A helical glutamate, met by both CDR and framework side chains of the binder, was the most distinctive residue of the site on bacterial 8-oxo-dGTP diphosphatase. Other acidic residues, several basic ones and a hydrophobic patch made up much of the remaining surface. All structures and binding effects described here came from a prediction model, so they are plausible estimates and not measurements.

Target sequence: MKPIQPNIDVSCAIIEQDGQVLAAQRGEAMNMPLKWEFPGGKVEPHESAATCLRREIREELGVDIRIITALPPSEWSYPDFTITLYPFVCHLESGMLRLAEHRAVCWLSPEKLPTLDWAEADEPVLQDYFRYLKG

Starting nanobody (VHH): QVQLVESGGALVQPGGSLRLSCAASGFTASSYTMRWYRQAPGKEREWVAGISSKTSATSYEDSVKGRFTISRDDARNTVYLQMNSLKPEDTAVYYCAKARKGKGSLGSSYWGQGTQVTVSS

Folding the sequences together gives this model.
């Protein structure tokens, strides 16, 4: 039996526009630098995952999103902590992208998403997104 | 070690202005995203404004856009919230927060004790 590790709740956004999906590249000063991710952030106490997501996307990218649906939460274990990712399929609602923290962003069609060097925790979310698209 | 101390909250009339201060110690505030939140009685804590570490880009909740301005003074390690055109619905305890970097990091967000702003009609 492993020791109980801290769990961190994280929301992330799968932002769709014109048949493409936004991927964001982590900055050099972040852990797992230069890896690609679905943008988002840590859910704060007394904050819902959806509220967290809208706040994080506005802060990080300068845009407003409309949440379309939630995908199943997924857990990822690191040596010293576990994260629970709460993914949401979203549409871009308004604003022009402005990178406040990320090194780069790109828009890719879903079939090209696997060509990016994804952060490990985001890979299960990518697979759940492909299942969502089939369903 | 990490400490955030808010100050500047007061009782003001509608239409008035206040500047809140958040003195940071134990870390360099310009290296982190810094945020203001507020909590009115009986309501959930809500985000008000943020300032990014990398670009100093600012962002605001819709109800305060154009009235509130977040800023920071790196030399004093202090974050400010300038609040103009205050309304009774701005009445709340205001909290400063240090956000951790990146969504996959272990670091915790830190909160101050809060400062009370009351806008009486």
């Amino acid at each position: 039996m492993k020791p109980i590790q801290p769990n961190i709740d994280v929301s992330c956004a799968i932002i769709e526009q014109d048949g493409q999906v936004l991927a964001a590249q982590r900055g050099e000063a972040m852990n797992m630098p230069l890896k690609w991710e679905f943008p988002g952030g840590k859910v704060e106490p007394h904050e819902s995952a959806a509220t967290c997501l809208r706040r994080e996307i506005r802060e990080e990218l300068g845009v407003d999103i409309r949440i379309i649906t939630a995908l199943p939460p997924s857990e990822w274990s690191y040596p010293d902590f576990t994260i629970t990712l709460y993914p949401f399929v979203c549409h871009l609602e308004s604003g022009m992208l402005r990178l406040a923290e990320h090194r780069a962003v790109c828009w890719l069609s879903p079939e090209k998403l696997p060509t990016l060097d994804w952060a490990e925790a985001d890979e299960p979310v990518l697979q759940d997104y492909f299942r969502y698209l089939k369903g | 070690q990490v400490q955030l101390v808010e100050s500047g909250g007061a009782l003001v009339q509608p239409g008035g202005s206040l500047r809140l201060s958040c003195a940071a110690s134990g870390f360099t505030a310009s290296s982190y995203t810094m945020r203001w939140y507020r909590q009115a009685p009986g309501k959930e804590r809500e985000w008000v404004a943020g300032i990014s570490s990398k670009t100093s880009a600012t962002s605001y909740e819709d109800s305060v856009k154009g009235r509130f301005t977040i800023s920071r003074d790196d030399a004093r390690n202090t974050v400010y919230l300038q609040m103009n055109s205050l309304k009774p619905e701005d009445t709340a305890v205001y909290y400063c927060a240090k956000a951790r970097k990146g969504k996959g990091s272990l670091g915790s967000s830190y909160w101050g004790q809060g400062t009370q702003v009351t806008v009486s009609s």

Numbering is sequential along each chain, not by an antibody scheme. Each round modified the incumbent, the best design up to that point, and was compared with it.

In round 1, K103R in CDR3 was predicted to boost binding and was retained. The lysine had rested against target V10, E37 and G40, with a hydrogen bond to the F38 backbone and a salt bridge to D122. Arginine bridged both E37 and D122, and its backbone hydrogen-bonded to target R26. Engaging both carboxylates with the broad guanidinium group probably outweighed the nearby positive charge of R26.

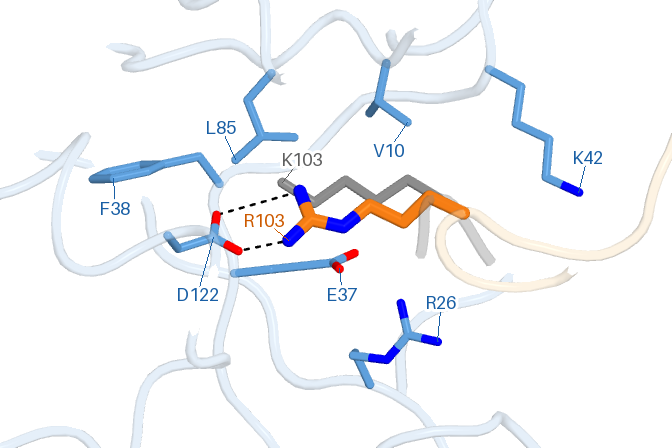
K103R among target R26, E37 and D122, with the old side chain gray, the new one orange and target residues blue. Dashes in these pictures mark polar contacts in a single prediction; the text counts only contacts that most of the models share.

Round 2 tested R100M+R103F, which was expected to reduce affinity sharply. The variant had no reliable pose. Phenylalanine could not replace the salt bridges to target E37 and D122, and methionine removed an arginine that had hydrogen-bonded to the target V43 backbone. Neither effect was isolated.

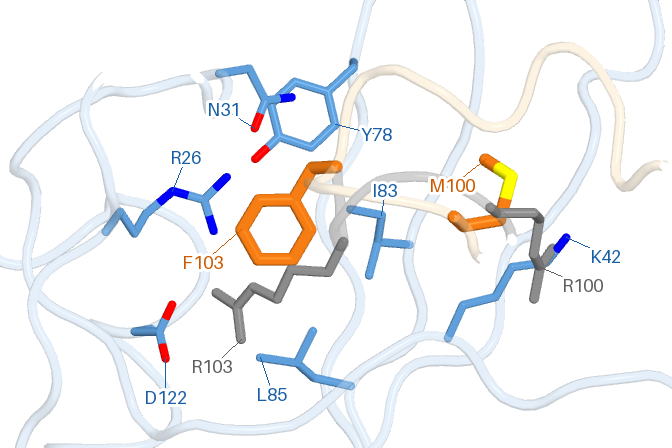
R100M+R103F, with target R26, K42, I83 and D122.

S109T, in round 3, was predicted to bind better and joined the incumbent. Serine and threonine both hydrogen-bonded to target E44. Elsewhere, binder R103 gained contacts with target F38 and G40, and binder K54 with the target H102 backbone, while binder S105 lost a backbone bond to target K42. The branched threonine may have steadied CDR3, although its own contacts did not explain the gain.

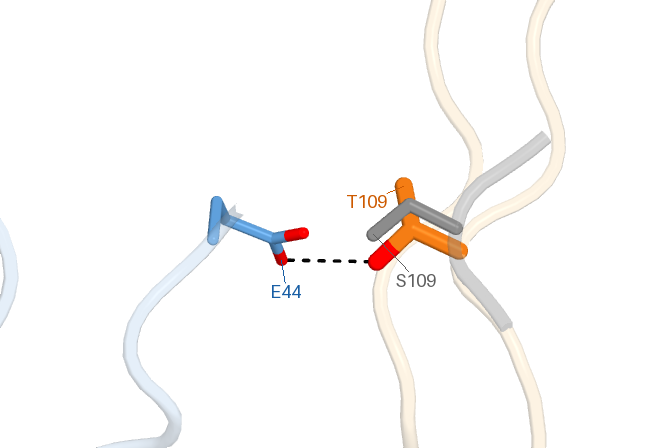
S109T beside target E44.

Round 4 combined K54S+L106S and left predicted binding essentially unchanged, so the incumbent stayed. In CDR2, S54 exchanged the lysine's contacts for a hydrogen bond to the target A100 backbone. In CDR3, L106 had lain against target P6 and F81, whereas serine only grazed P6 and I8. Either both effects were small or they cancelled.

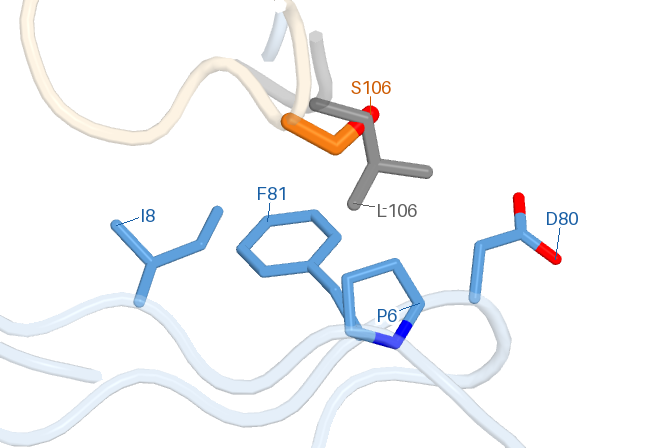
L106S near target P6, I8 and F81.

In round 5, R35L+S59R was predicted to diminish binding severely. The model could not place this variant with confidence. R35 in CDR1 had formed salt bridges with target E44, E56 and E59, the helical glutamate, which leucine could not do. S59 in CDR2 had touched target R58 and E59, where an arginine might meet crowding or repulsion from R58. Either substitution could have been responsible.

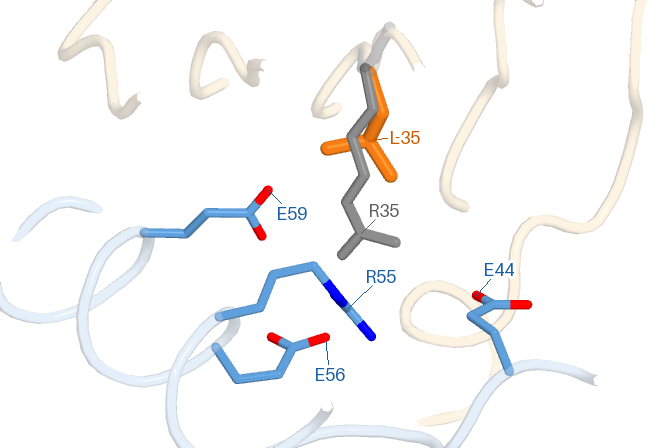
R35L laid onto the incumbent's pose, with target E44, R55, E56 and E59.

Round 6 tested R35Y alone, and the variant was predicted to bind far worse. Again no dependable pose emerged. Tyrosine offered bulk and a hydroxyl but no charge, suggesting that the target's cluster of glutamates needed a cation here, even with target R55 close by.

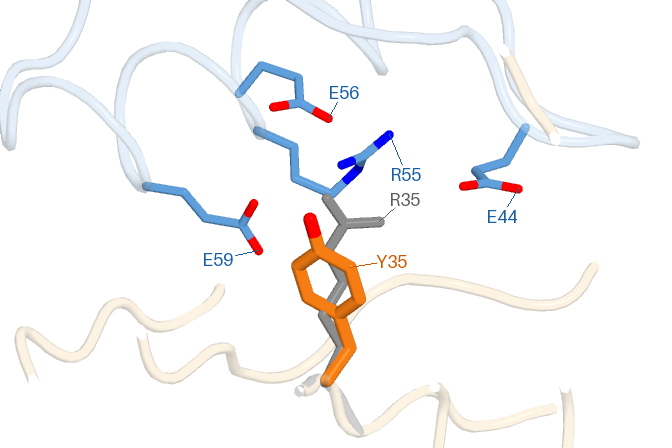
R35Y superimposed on the incumbent's pose, facing target E44, E56 and E59.

With L106R in round 7, expected affinity stayed about level, and leucine was kept. Arginine gave up target P6 but still lay against F81 and added a salt bridge to D80. The new ion pair may merely have paid for lost hydrophobic contact and the cost of desolvating the charges.

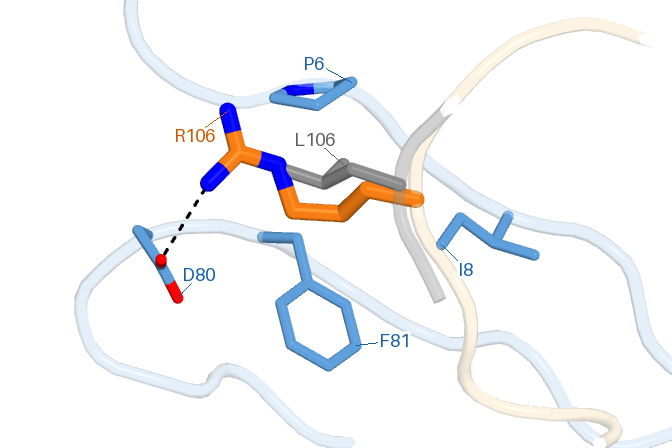
L106R with target P6, D80 and F81.

Round 8 introduced G50F+G104E, which was expected to reduce affinity greatly. No trustworthy complex was obtained. G50 in CDR2 had sat just within reach of target E59, and the backbone of G104 in CDR3 had hydrogen-bonded to target N31. Either glycine may have occupied a space or conformation unsuited to a large side chain.

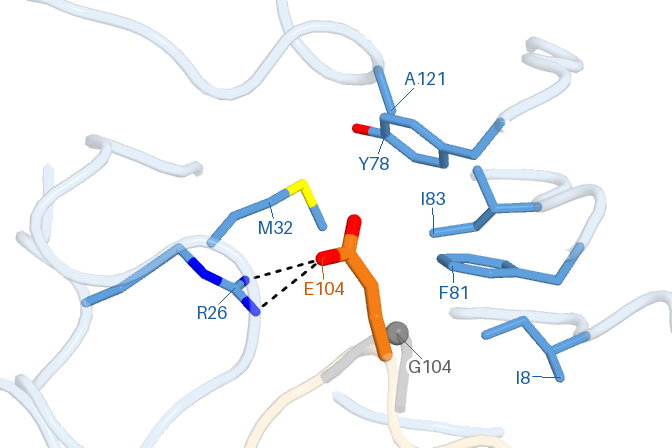
G104E amid target R26, M32, Y78 and F81.

In round 9, R100H in CDR3 was predicted to boost binding and was carried forward. Arginine had formed a salt bridge with target E44 but also pressed against the like-charged target K42. Histidine made no persistent contact. Relief of that repulsion was a possible explanation, though a tentative one, since the K42 contact had also disappeared in round 7 without a net gain.

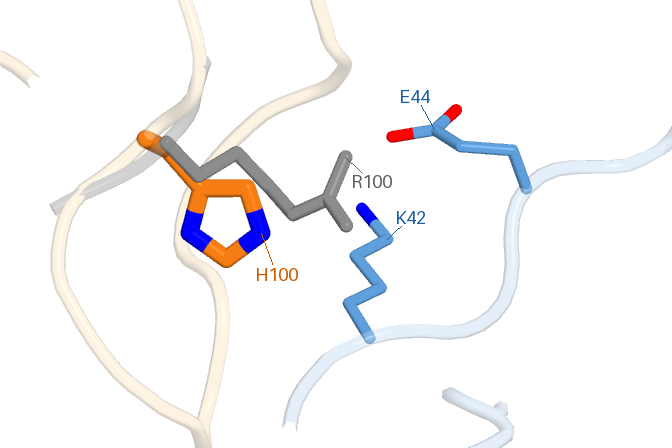
R100H near target K42 and E44.

A57F+G102A, in round 10, was expected to enhance affinity, and both substitutions entered the incumbent. In CDR2, alanine had only brushed target R98 and A100, whereas phenylalanine settled against both and against G62, apparently covering unused surface. In CDR3, A102 gained a backbone hydrogen bond to target K42 where glycine had no stable contact. Binder H100 also bonded to K42, and binder R103 reached target I83, although a few other contacts were lost. The benefit could not be assigned to either substitution alone.

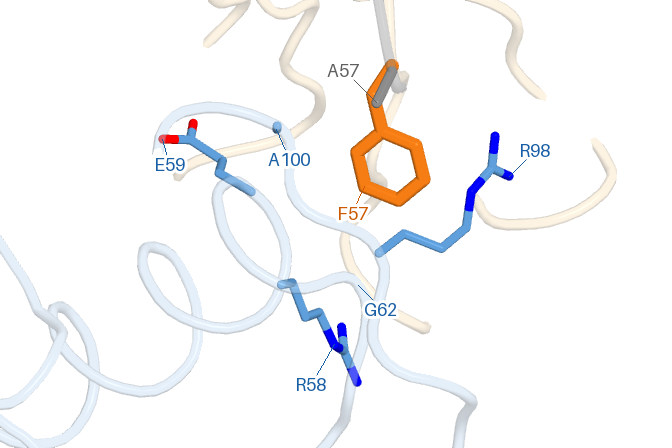
A57F with target G62, R98 and A100.

Round 11 paired T33K+L106I, which was predicted to bind about equally well and was not adopted. T33 in CDR1 had hydrogen-bonded to target E101, while lysine formed salt bridges with target E56, E59 and E60. However, binder K101 lost its bridges to those same glutamates, so one lysine seemingly just displaced another. Isoleucine at 106 kept contact with target F81 but not with P6 or I8.

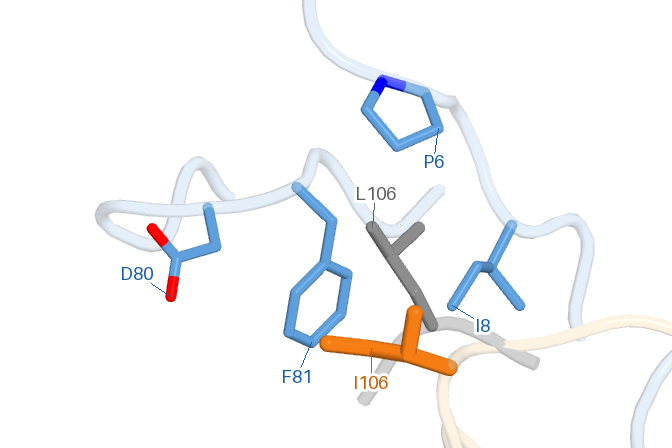
L106I beside target P6, I8 and F81.

In round 12, R103Y was predicted to diminish binding markedly. Tyrosine fitted against target V10, R26, M32, I83 and L85 and hydrogen-bonded to D122, but the salt bridges to E37 and D122 were gone. Binder K101 also lost its bridges to target E56 and E59. Broader packing apparently could not substitute for charge pairing in this pocket.

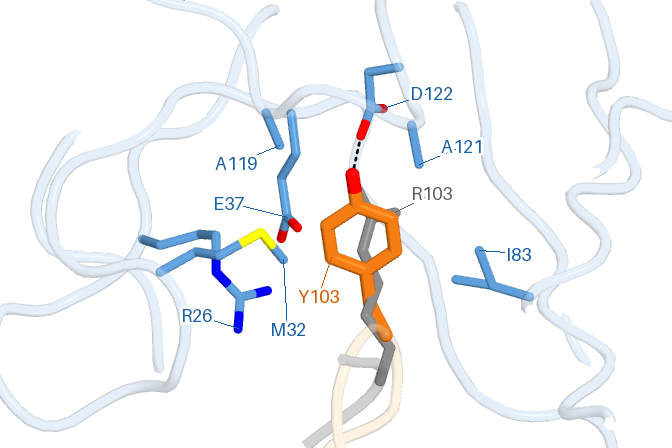
R103Y among target R26, M32, E37, I83 and D122.

The round 13 variant, S52D+R103G, was predicted to bind much worse. Its position on the target was uncertain. Glycine removed the side chain that had bridged target E37 and D122, while aspartate put a negative charge where S52 in CDR2 had lightly touched target A100 and E101. Round 12 made the lost arginine a likely cause, but the aspartate may have contributed.

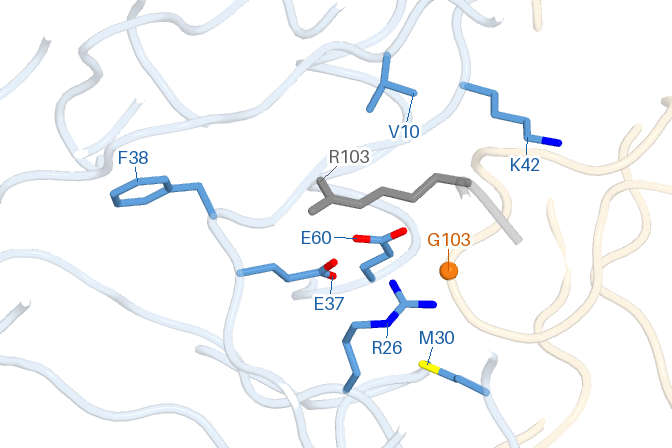
R103G laid onto the incumbent's pose, with target V10, R26 and E37.

Round 14 examined R35Y+S105Y, which was expected to reduce affinity substantially. The model found no convincing pose. S105 in CDR3 had bonded to target K42 through its backbone, and R35 had held the target's glutamate cluster. Because R35Y alone had produced a large predicted loss, the round revealed little about tyrosine at 105.

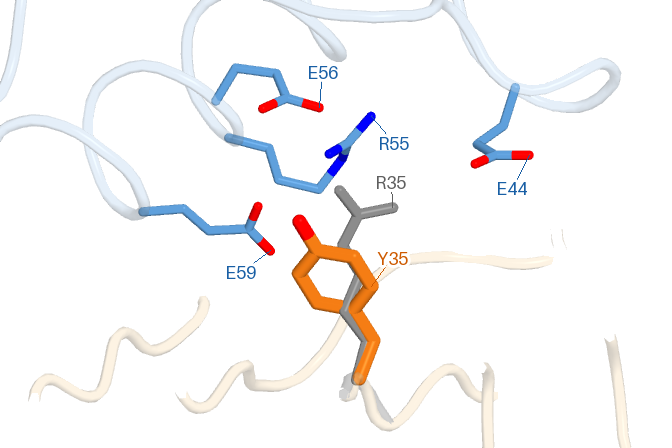
R35Y overlaid on the incumbent's pose, near target E44, R55, E56 and E59.

In round 15, K54R+A102Q was predicted to boost binding and was accepted. Glutamine kept the backbone bond to target K42, added hydrogen bonds to target R26 and the N31 backbone, and lay against M30 and N31. Arginine at 54, like the lysine before it, scarcely reached the target. Binder T55 also gained contact with target A100, and binder K101 a salt bridge with target E101. The contacts pointed to glutamine as the main contributor, although it was not tested alone.

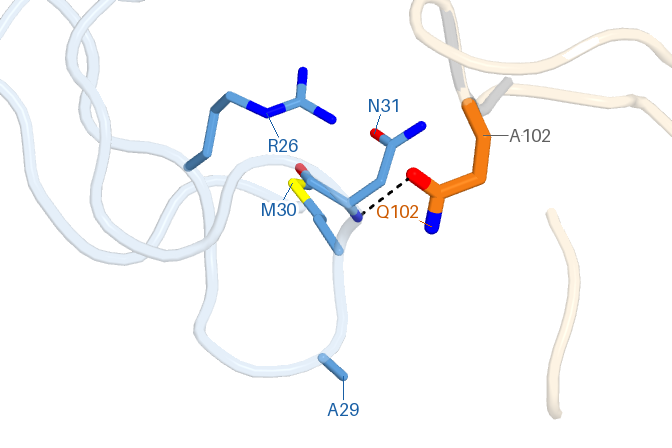
A102Q with target R26, M30 and N31.

The best design overall carried K54R+A57F+R100H+G102Q+K103R+S109T. It was predicted to bind far better than the starting nanobody, and its interface was modelled with confidence.

Final sequence: QVQLVESGGALVQPGGSLRLSCAASGFTASSYTMRWYRQAPGKEREWVAGISSRTSFTSYEDSVKGRFTISRDDARNTVYLQMNSLKPEDTAVYYCAKAHKQRGSLGSTYWGQGTQVTVSS

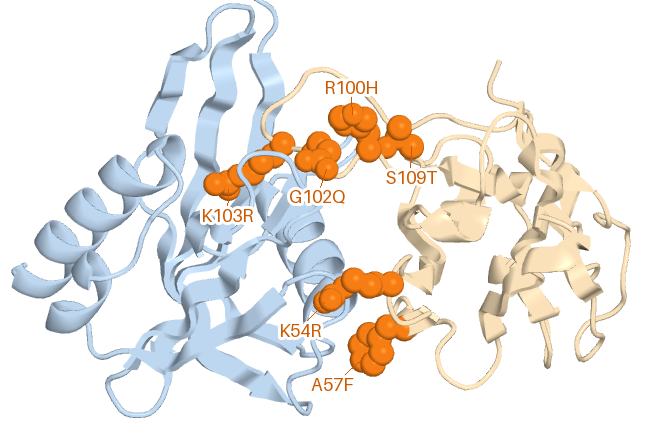
The final complex, with the target pale blue, the binder pale orange and side chains that differ from the start as orange spheres.

Overall, the predictions favored cations aimed at the target's acidic groups: binder R35 against target E44, E56 and E59, binder R103 against target E37 and D122, and binder K101 against target E56, E59, E60 and E101. Around these they favored histidine over arginine at 100 beside target K42, and threonine at 109 beside target E44. An aromatic ring at 57 on target R98 and A100 and a glutamine at 102 near target R26 and N31 were also favored, each as part of a pair. The CDR3 backbone bonded to target N31 and K42, while framework residues W47, Y60 and D62, which were never varied, held the target helix around R58. Binder positions 54 and 106 appeared tolerant. The predictions argued against uncharged replacements at 35 or 103 and against enlarging G50 and G104 together, and they suggested no benefit from an extra lysine aimed at glutamates that were already paired.